The surface covered by this minibinder lay across a set of β-strands and their flanking helices in a predicted ATPase from Pseudomonadota. It offered backbone groups for strand pairing, along with a patch of aromatic side chains. The 66-residue binder met it with two strands, three helices and their connecting loops. Every statement about binding here was inferred from predicted structures, and nothing was measured.

Target sequence: MRERLQQWRFYHEFAVWPGSPIRAPQIGVRAPVLSHDGSNLAAAWATIVERGHSELLSEVMEQAFPDSQFDVDVQYGRFQMLMSRQGILRPLESAEFSDGTLRFLCLVVALLSPRPPAFMALNEPENSLHEDLLPALARLIAEASEFSQLWITSHSPRLATLIAQHTAVNHIALEQREGETCVKGDERV

Starting binder sequence: GYRFVVSNAEDLENLGDDGFILMLENDMSEDEAEEILRFMWAEGFLDLSPEELERLIEATRRYMSQ

Each design made one replacement in the parent sequence, meaning the best binder up to that point, and was compared with it.

## Design 1: p.Phe39Arg

The replacement p.Phe39Arg, in the binder's second helix, was predicted to improve binding. Phenylalanine had touched target Leu5 and Phe10, whereas arginine kept only Phe10. Farther away, the binder's first strand lost a backbone hydrogen bond to target Cys182 and gained others to His171 and Ala173. That altered pairing may have contributed, since the local contacts did not explain the gain. Arg39 was carried forward.

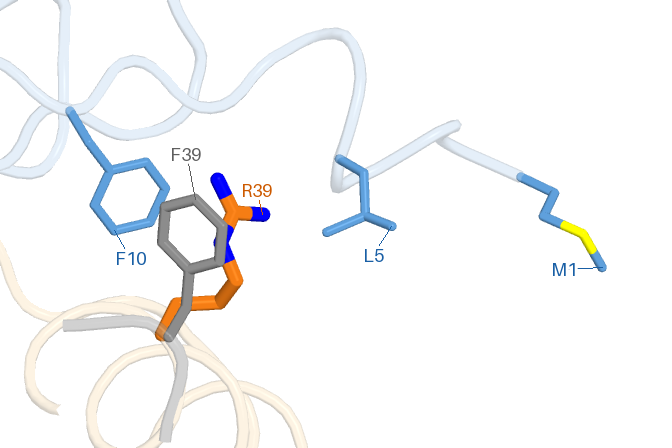
The p.Phe39Arg site, with the old side chain in gray, the new one in orange, and target Met1, Leu5 and Phe10 in blue. These views use one predicted model apiece and draw its polar contacts as dashes; a bond that most other predictions lack is treated as absent in the text.

## Design 2: p.Glu43Val

One turn along the same helix, p.Glu43Val left predicted binding about the same. Glutamate had only grazed target His12, while valine rested against it. Trading a charge for this small nonpolar contact apparently brought no net benefit, and the parent sequence stood.

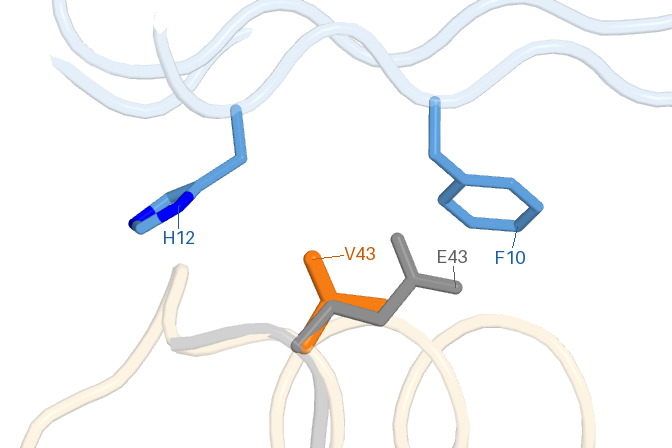
The p.Glu43Val site beside target Phe10 and His12.

## Design 3: p.Phe45Asn

In the loop after the second helix, p.Phe45Asn was predicted to impair binding severely. The phenyl ring had nestled among target Phe10, Tyr11, His12, Ala121, Leu122, Asn123 and Thr153. Asparagine hydrogen-bonded to His12 and touched Asn123 but reached none of the others. A small polar amide probably could not make up for so much lost nonpolar packing. Phenylalanine was retained.

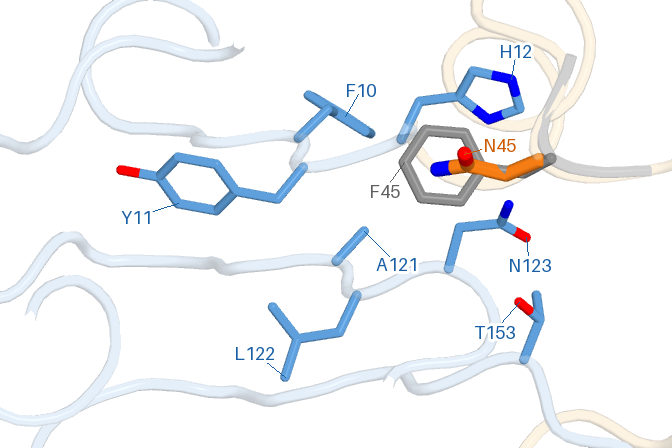
The p.Phe45Asn site among target Phe10, Tyr11, His12, Ala121, Leu122, Asn123 and Thr153.

## Design 4: p.Tyr2Phe

A binder carrying p.Tyr2Phe in its first strand was predicted to bind about as tightly as the parent sequence. Both rings lay against target Leu174 and Gln176, suggesting that the tyrosine hydroxyl added little. The replacement was not adopted.

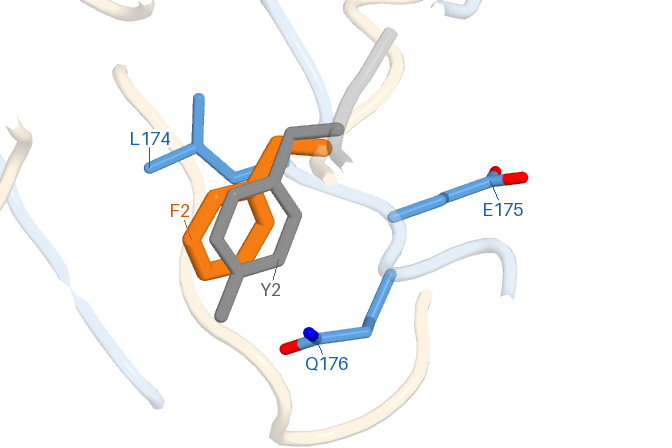
The p.Tyr2Phe site with target Leu174, Glu175 and Gln176.

## Design 5: p.Phe20Tyr

Adding a hydroxyl in the second strand, through p.Phe20Tyr, made no appreciable difference to predicted binding. Tyrosine preserved the backbone hydrogen bond to target Ser154 and the packing against Ser154, His155, Ser156 and Ala160. It added hydrogen bonds to Ser154 and the Ser156 backbone but lost contact with Pro157. Because polar groups give up water to form such bonds, their net value may have been small. Phenylalanine stayed.

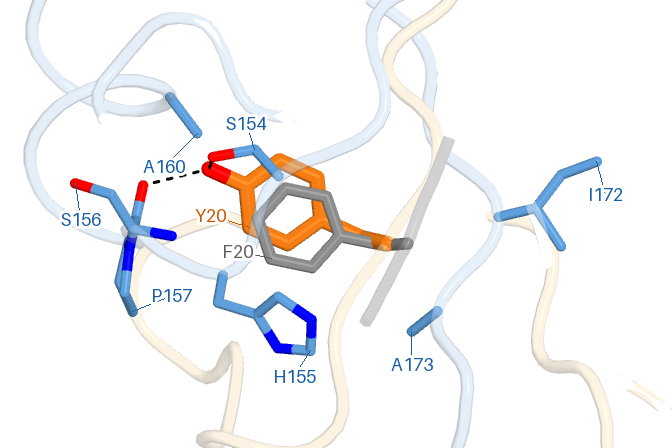
The p.Phe20Tyr site near target Ser154, His155, Ser156, Pro157 and Ala160.

## Design 6: p.Ile36Leu

With p.Ile36Leu in its second helix, the binder was predicted to bind more weakly. Isoleucine had fitted against target Trp8, Phe119 and Trp151. Leucine kept both tryptophans but exchanged Phe119 for Phe10, while binder Met40 shifted from target Phe10 to Trp151. The two isomers differ in where they branch, so shape was the likely reason this aromatic cluster preferred isoleucine, which was kept.

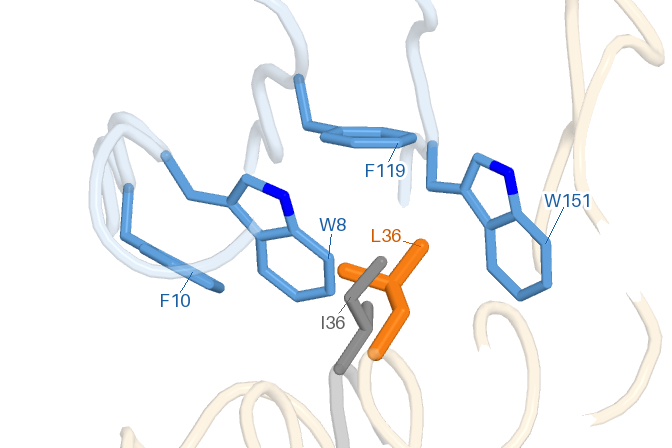
The p.Ile36Leu site among target Trp8, Phe10, Phe119 and Trp151.

## Design 7: p.Ser7Thr

Predicted binding was essentially unchanged by p.Ser7Thr in the first strand. Like serine, threonine leaned on target His171 and shared a backbone hydrogen bond with it. The extra methyl group found no new partner, and the parent sequence was left as it was.

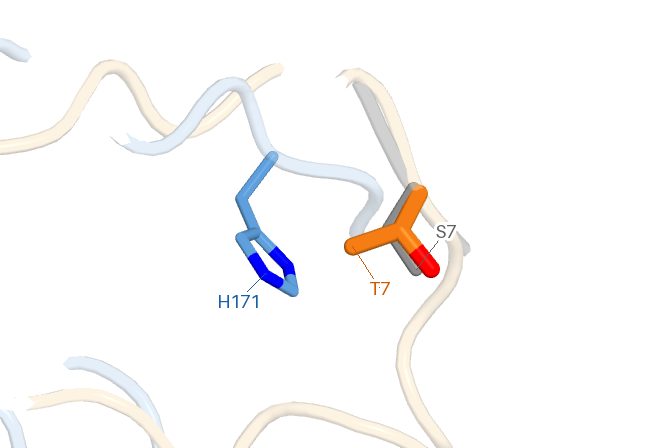
The p.Ser7Thr site next to target His171.

## Design 8: p.Arg3Asn

Also in the first strand, p.Arg3Asn was predicted neither to improve nor to impair binding. Arginine had lain against target Glu175, close to the like charge of target Arg177. Asparagine kept the backbone hydrogen bond to Glu175 and packed against Arg177 instead. Relief from repulsion may have balanced the loss of a favorable acidic neighbor. Arginine remained.

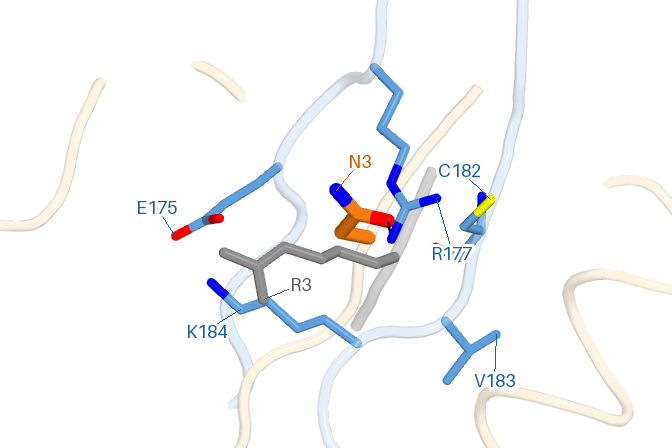
The p.Arg3Asn site with target Glu175, Arg177, Cys182, Val183 and Lys184.

## Design 9: p.Val5Leu

Lengthening a first-strand side chain with p.Val5Leu had little effect on predicted binding. Valine had paired through its backbone with target Ala173, whereas leucine made no persistent contact, and binder Gly19 lost a hydrogen bond to target His155. The contacts did not explain why these losses were tolerated. Leucine was not carried forward.

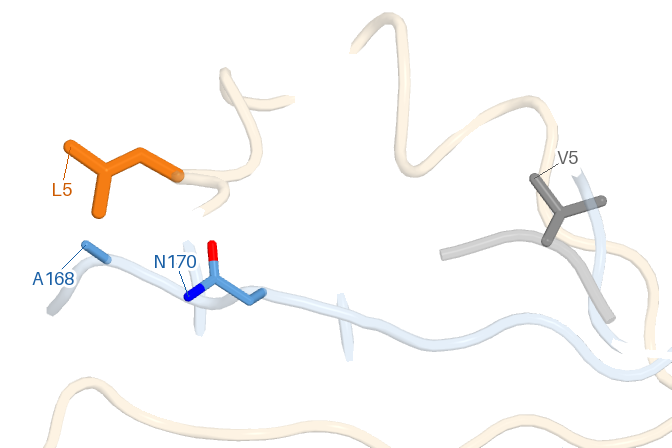
The p.Val5Leu site, with the old binder superimposed on the new pose and target Ala168 and Asn170 drawn.

## Design 10: p.Asp17Leu

The replacement p.Asp17Leu, in the loop before the second strand, was predicted to impair binding. Aspartate had made a backbone hydrogen bond to target His155, but leucine found no lasting partner. Binder Gly19 also lost its bond to His155, and binder Leu15 left target Pro157, although binder Asp18 gained bonds to target His155 and Gln176. Aspartate often suits turns, and it may have held this loop in a better-fitting shape. It was retained.

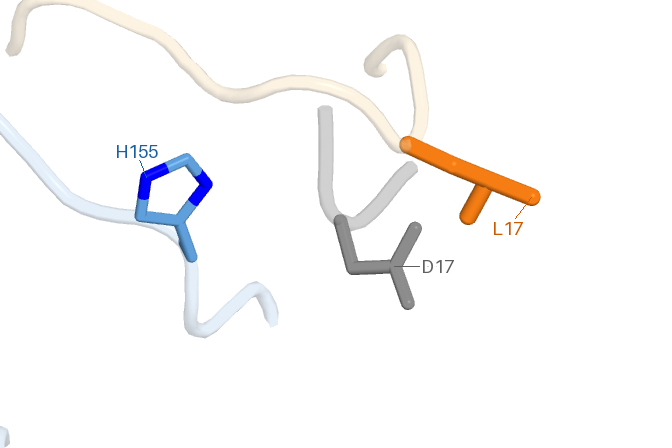
The p.Asp17Leu site beside target His155.

## Design 11: p.Leu24Val

The second-strand variant p.Leu24Val was predicted to bind much like the parent sequence. Valine maintained the backbone hydrogen bond to target Leu150 and the contact with Ser145, while exchanging packing against Thr167 and Val169 for Leu150 and Ile163. One set of neighbors seemed to serve as well as the other, and leucine stayed.

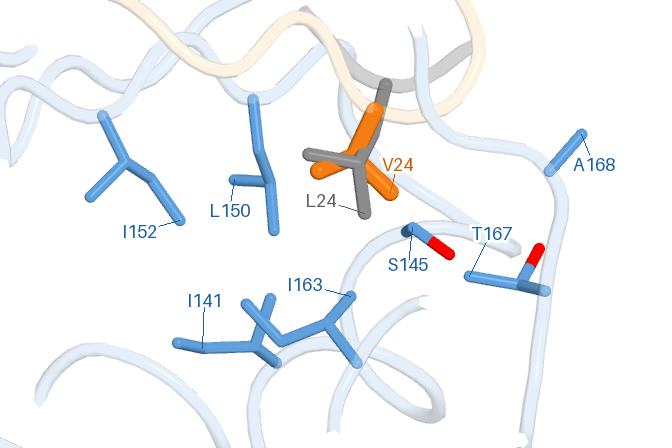
The p.Leu24Val site near target Ser145, Leu150, Ile163 and Thr167.

## Design 12: p.Ser7Gly

With p.Ser7Gly in its first strand, the binder was predicted to bind more tightly. Glycine gave up serine's packing against target His171 but kept the backbone pairing and made a further hydrogen bond to that residue through its own backbone. Binder Tyr63 gained contact with target Asn170, while binder Val6 lost target Ile172 and binder Gly19 lost its bond to target His155. Since threonine had behaved like serine, removing the side chain altogether may have let the main chain settle more favorably. Gly7 joined Arg39 in the parent sequence.

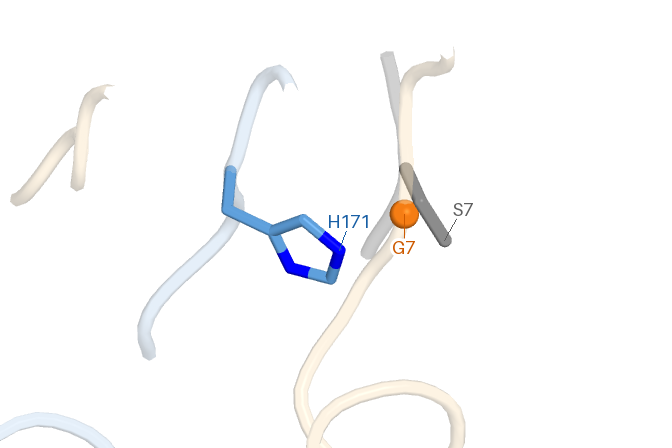
The p.Ser7Gly site next to target His171.

## Design 13: p.Asp27Asn

No clear change in binding was predicted for p.Asp27Asn, in the loop after the second strand. Both residues hydrogen-bonded to target Gln149 through their backbone, an interaction that presumably did not need the side chain's charge. Aspartate was kept.

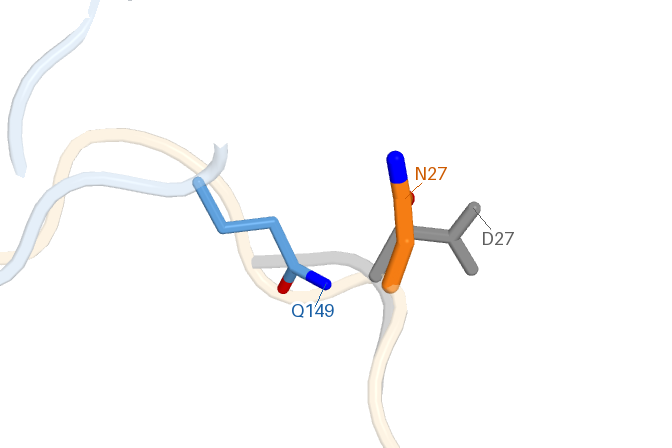
The p.Asp27Asn site beside target Gln149.

## Design 14: p.Val5Thr

The first-strand replacement p.Val5Thr left predicted binding roughly level. Threonine, similar in shape to valine but polar, preserved the backbone pairing with target Ala173. It lost contact with target Glu175, and binder Arg3 lost its salt bridge to that residue while coming against target Arg177. Together with the leucine variant, this suggested a tolerant position. Valine remained.

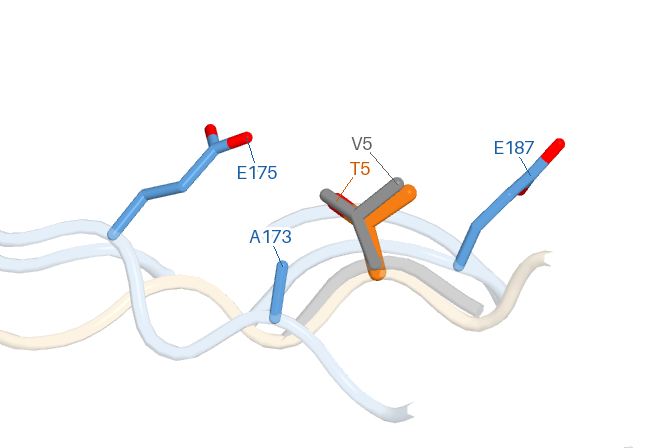
The p.Val5Thr site with target Ala173, Glu175 and Glu187.

## Design 15: p.Glu25Gln

Just past the second strand, p.Glu25Gln was predicted to be about neutral for binding. Glutamate had touched target Ser145 and Gln149. Glutamine stayed against Gln149 and, with an amide able to act as a donor, hydrogen-bonded to the Ser145 backbone. The exchange appeared to be an even one and was not adopted.

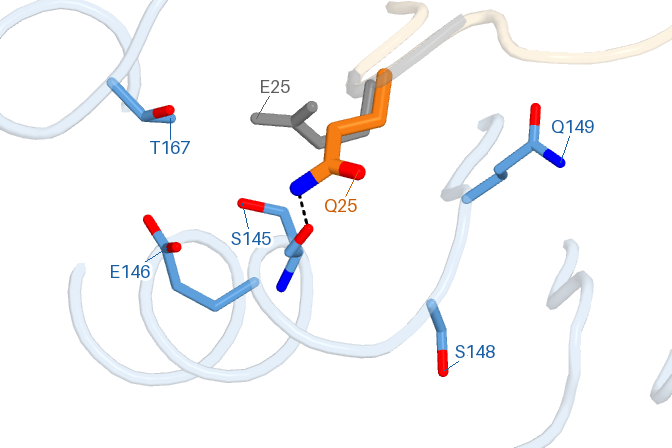
The p.Glu25Gln site near target Ser145, Glu146, Ser148 and Gln149.

## Design 16: p.Tyr63Trp

In the third helix, p.Tyr63Trp produced no evident shift in predicted binding. Tyrosine had both packed against target Asn170 and hydrogen-bonded to it, while tryptophan kept only the packing. Either the bond was worth little or the larger ring compensated. The parent sequence kept tyrosine.

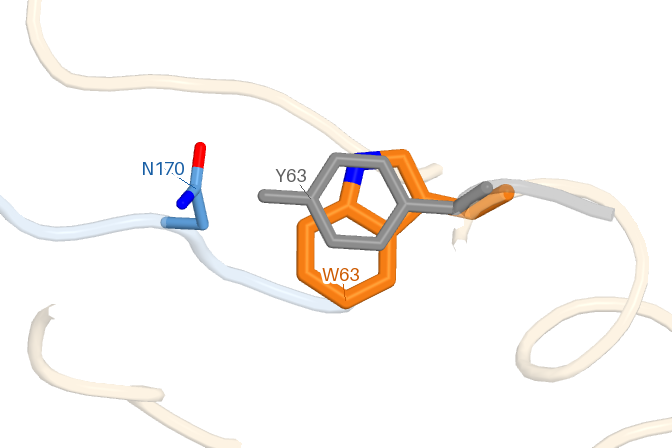
The p.Tyr63Trp site beside target Asn170.

## Design 17: p.Phe45Leu

A binder with p.Phe45Leu, in the loop after the second helix, was predicted to bind more weakly. Leucine reached target His12, Ala121 and Asn123 but lost the ring's contacts with Phe10, Tyr11, Leu122 and Thr153. Binder Gly19 also lost its backbone pairing with target Leu174. The penalty was milder than asparagine's had been, suggesting that nonpolar character helped but that filling the pocket took a broader side chain. Phenylalanine was retained.

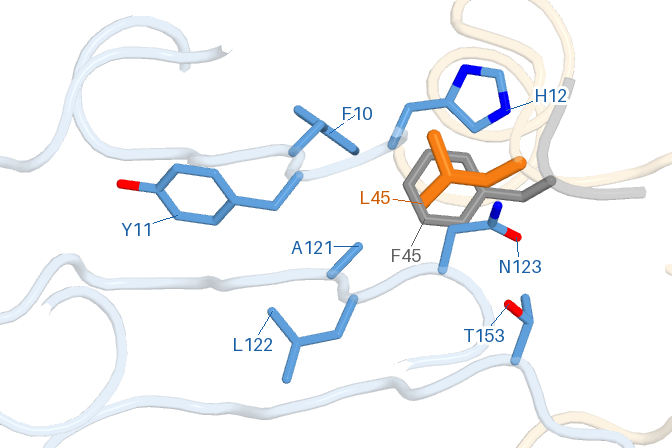
The p.Phe45Leu site among target Phe10, Tyr11, His12, Ala121, Leu122, Asn123 and Thr153.

## What the predictions favored

The best binder overall was design 12, carrying p.Ser7Gly/p.Phe39Arg. It was predicted to bind far more tightly than the starting sequence, and its interface was modelled with confidence.

Final binder sequence: GYRFVVGNAEDLENLGDDGFILMLENDMSEDEAEEILRRMWAEGFLDLSPEELERLIEATRRYMSQ

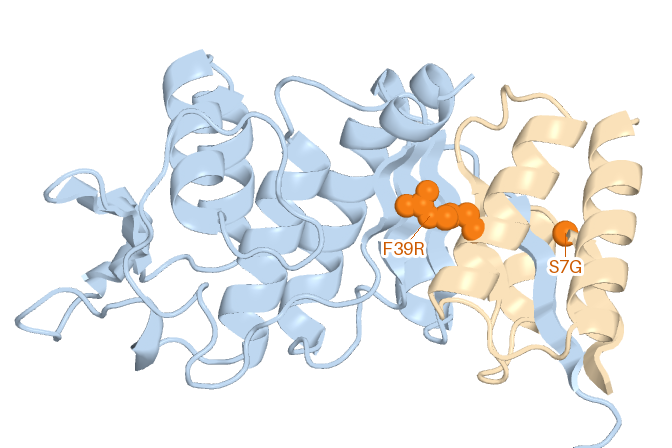
The whole final complex, with the target in pale blue, the binder in pale orange, and the side chains that differ from the start as orange spheres.

The predictions favored a binder that combined backbone pairing with closely fitted nonpolar side chains. Its first strand paired with target His171, Ala173, Glu175 and Arg177. Its second ran between two target strands, bonding to Leu150, Ile152 and Ser154 on one side and Asn170 and Ile172 on the other. Binder Ile21, Met23, Met28, Ala33, Ile36 and Leu37 gathered around target Trp151, although only Ile36 among them was varied.

Of the side chains compared, the predictions favored phenylalanine at binder position 45 to fill its pocket, β-branched isoleucine at 36 against the aromatic cluster, and aspartate at 17 in the loop beside target His155. They also preferred glycine at 7 and, for less clear reasons, arginine over phenylalanine at 39. Binder positions 2, 3, 5, 20, 24, 25, 27, 43 and 63 tolerated the replacements tried, and added side-chain hydrogen bonds brought no evident gain there. The changes to avoid, on these predictions, were leucine at 17 or 36 and a smaller side chain at 45, especially a polar one.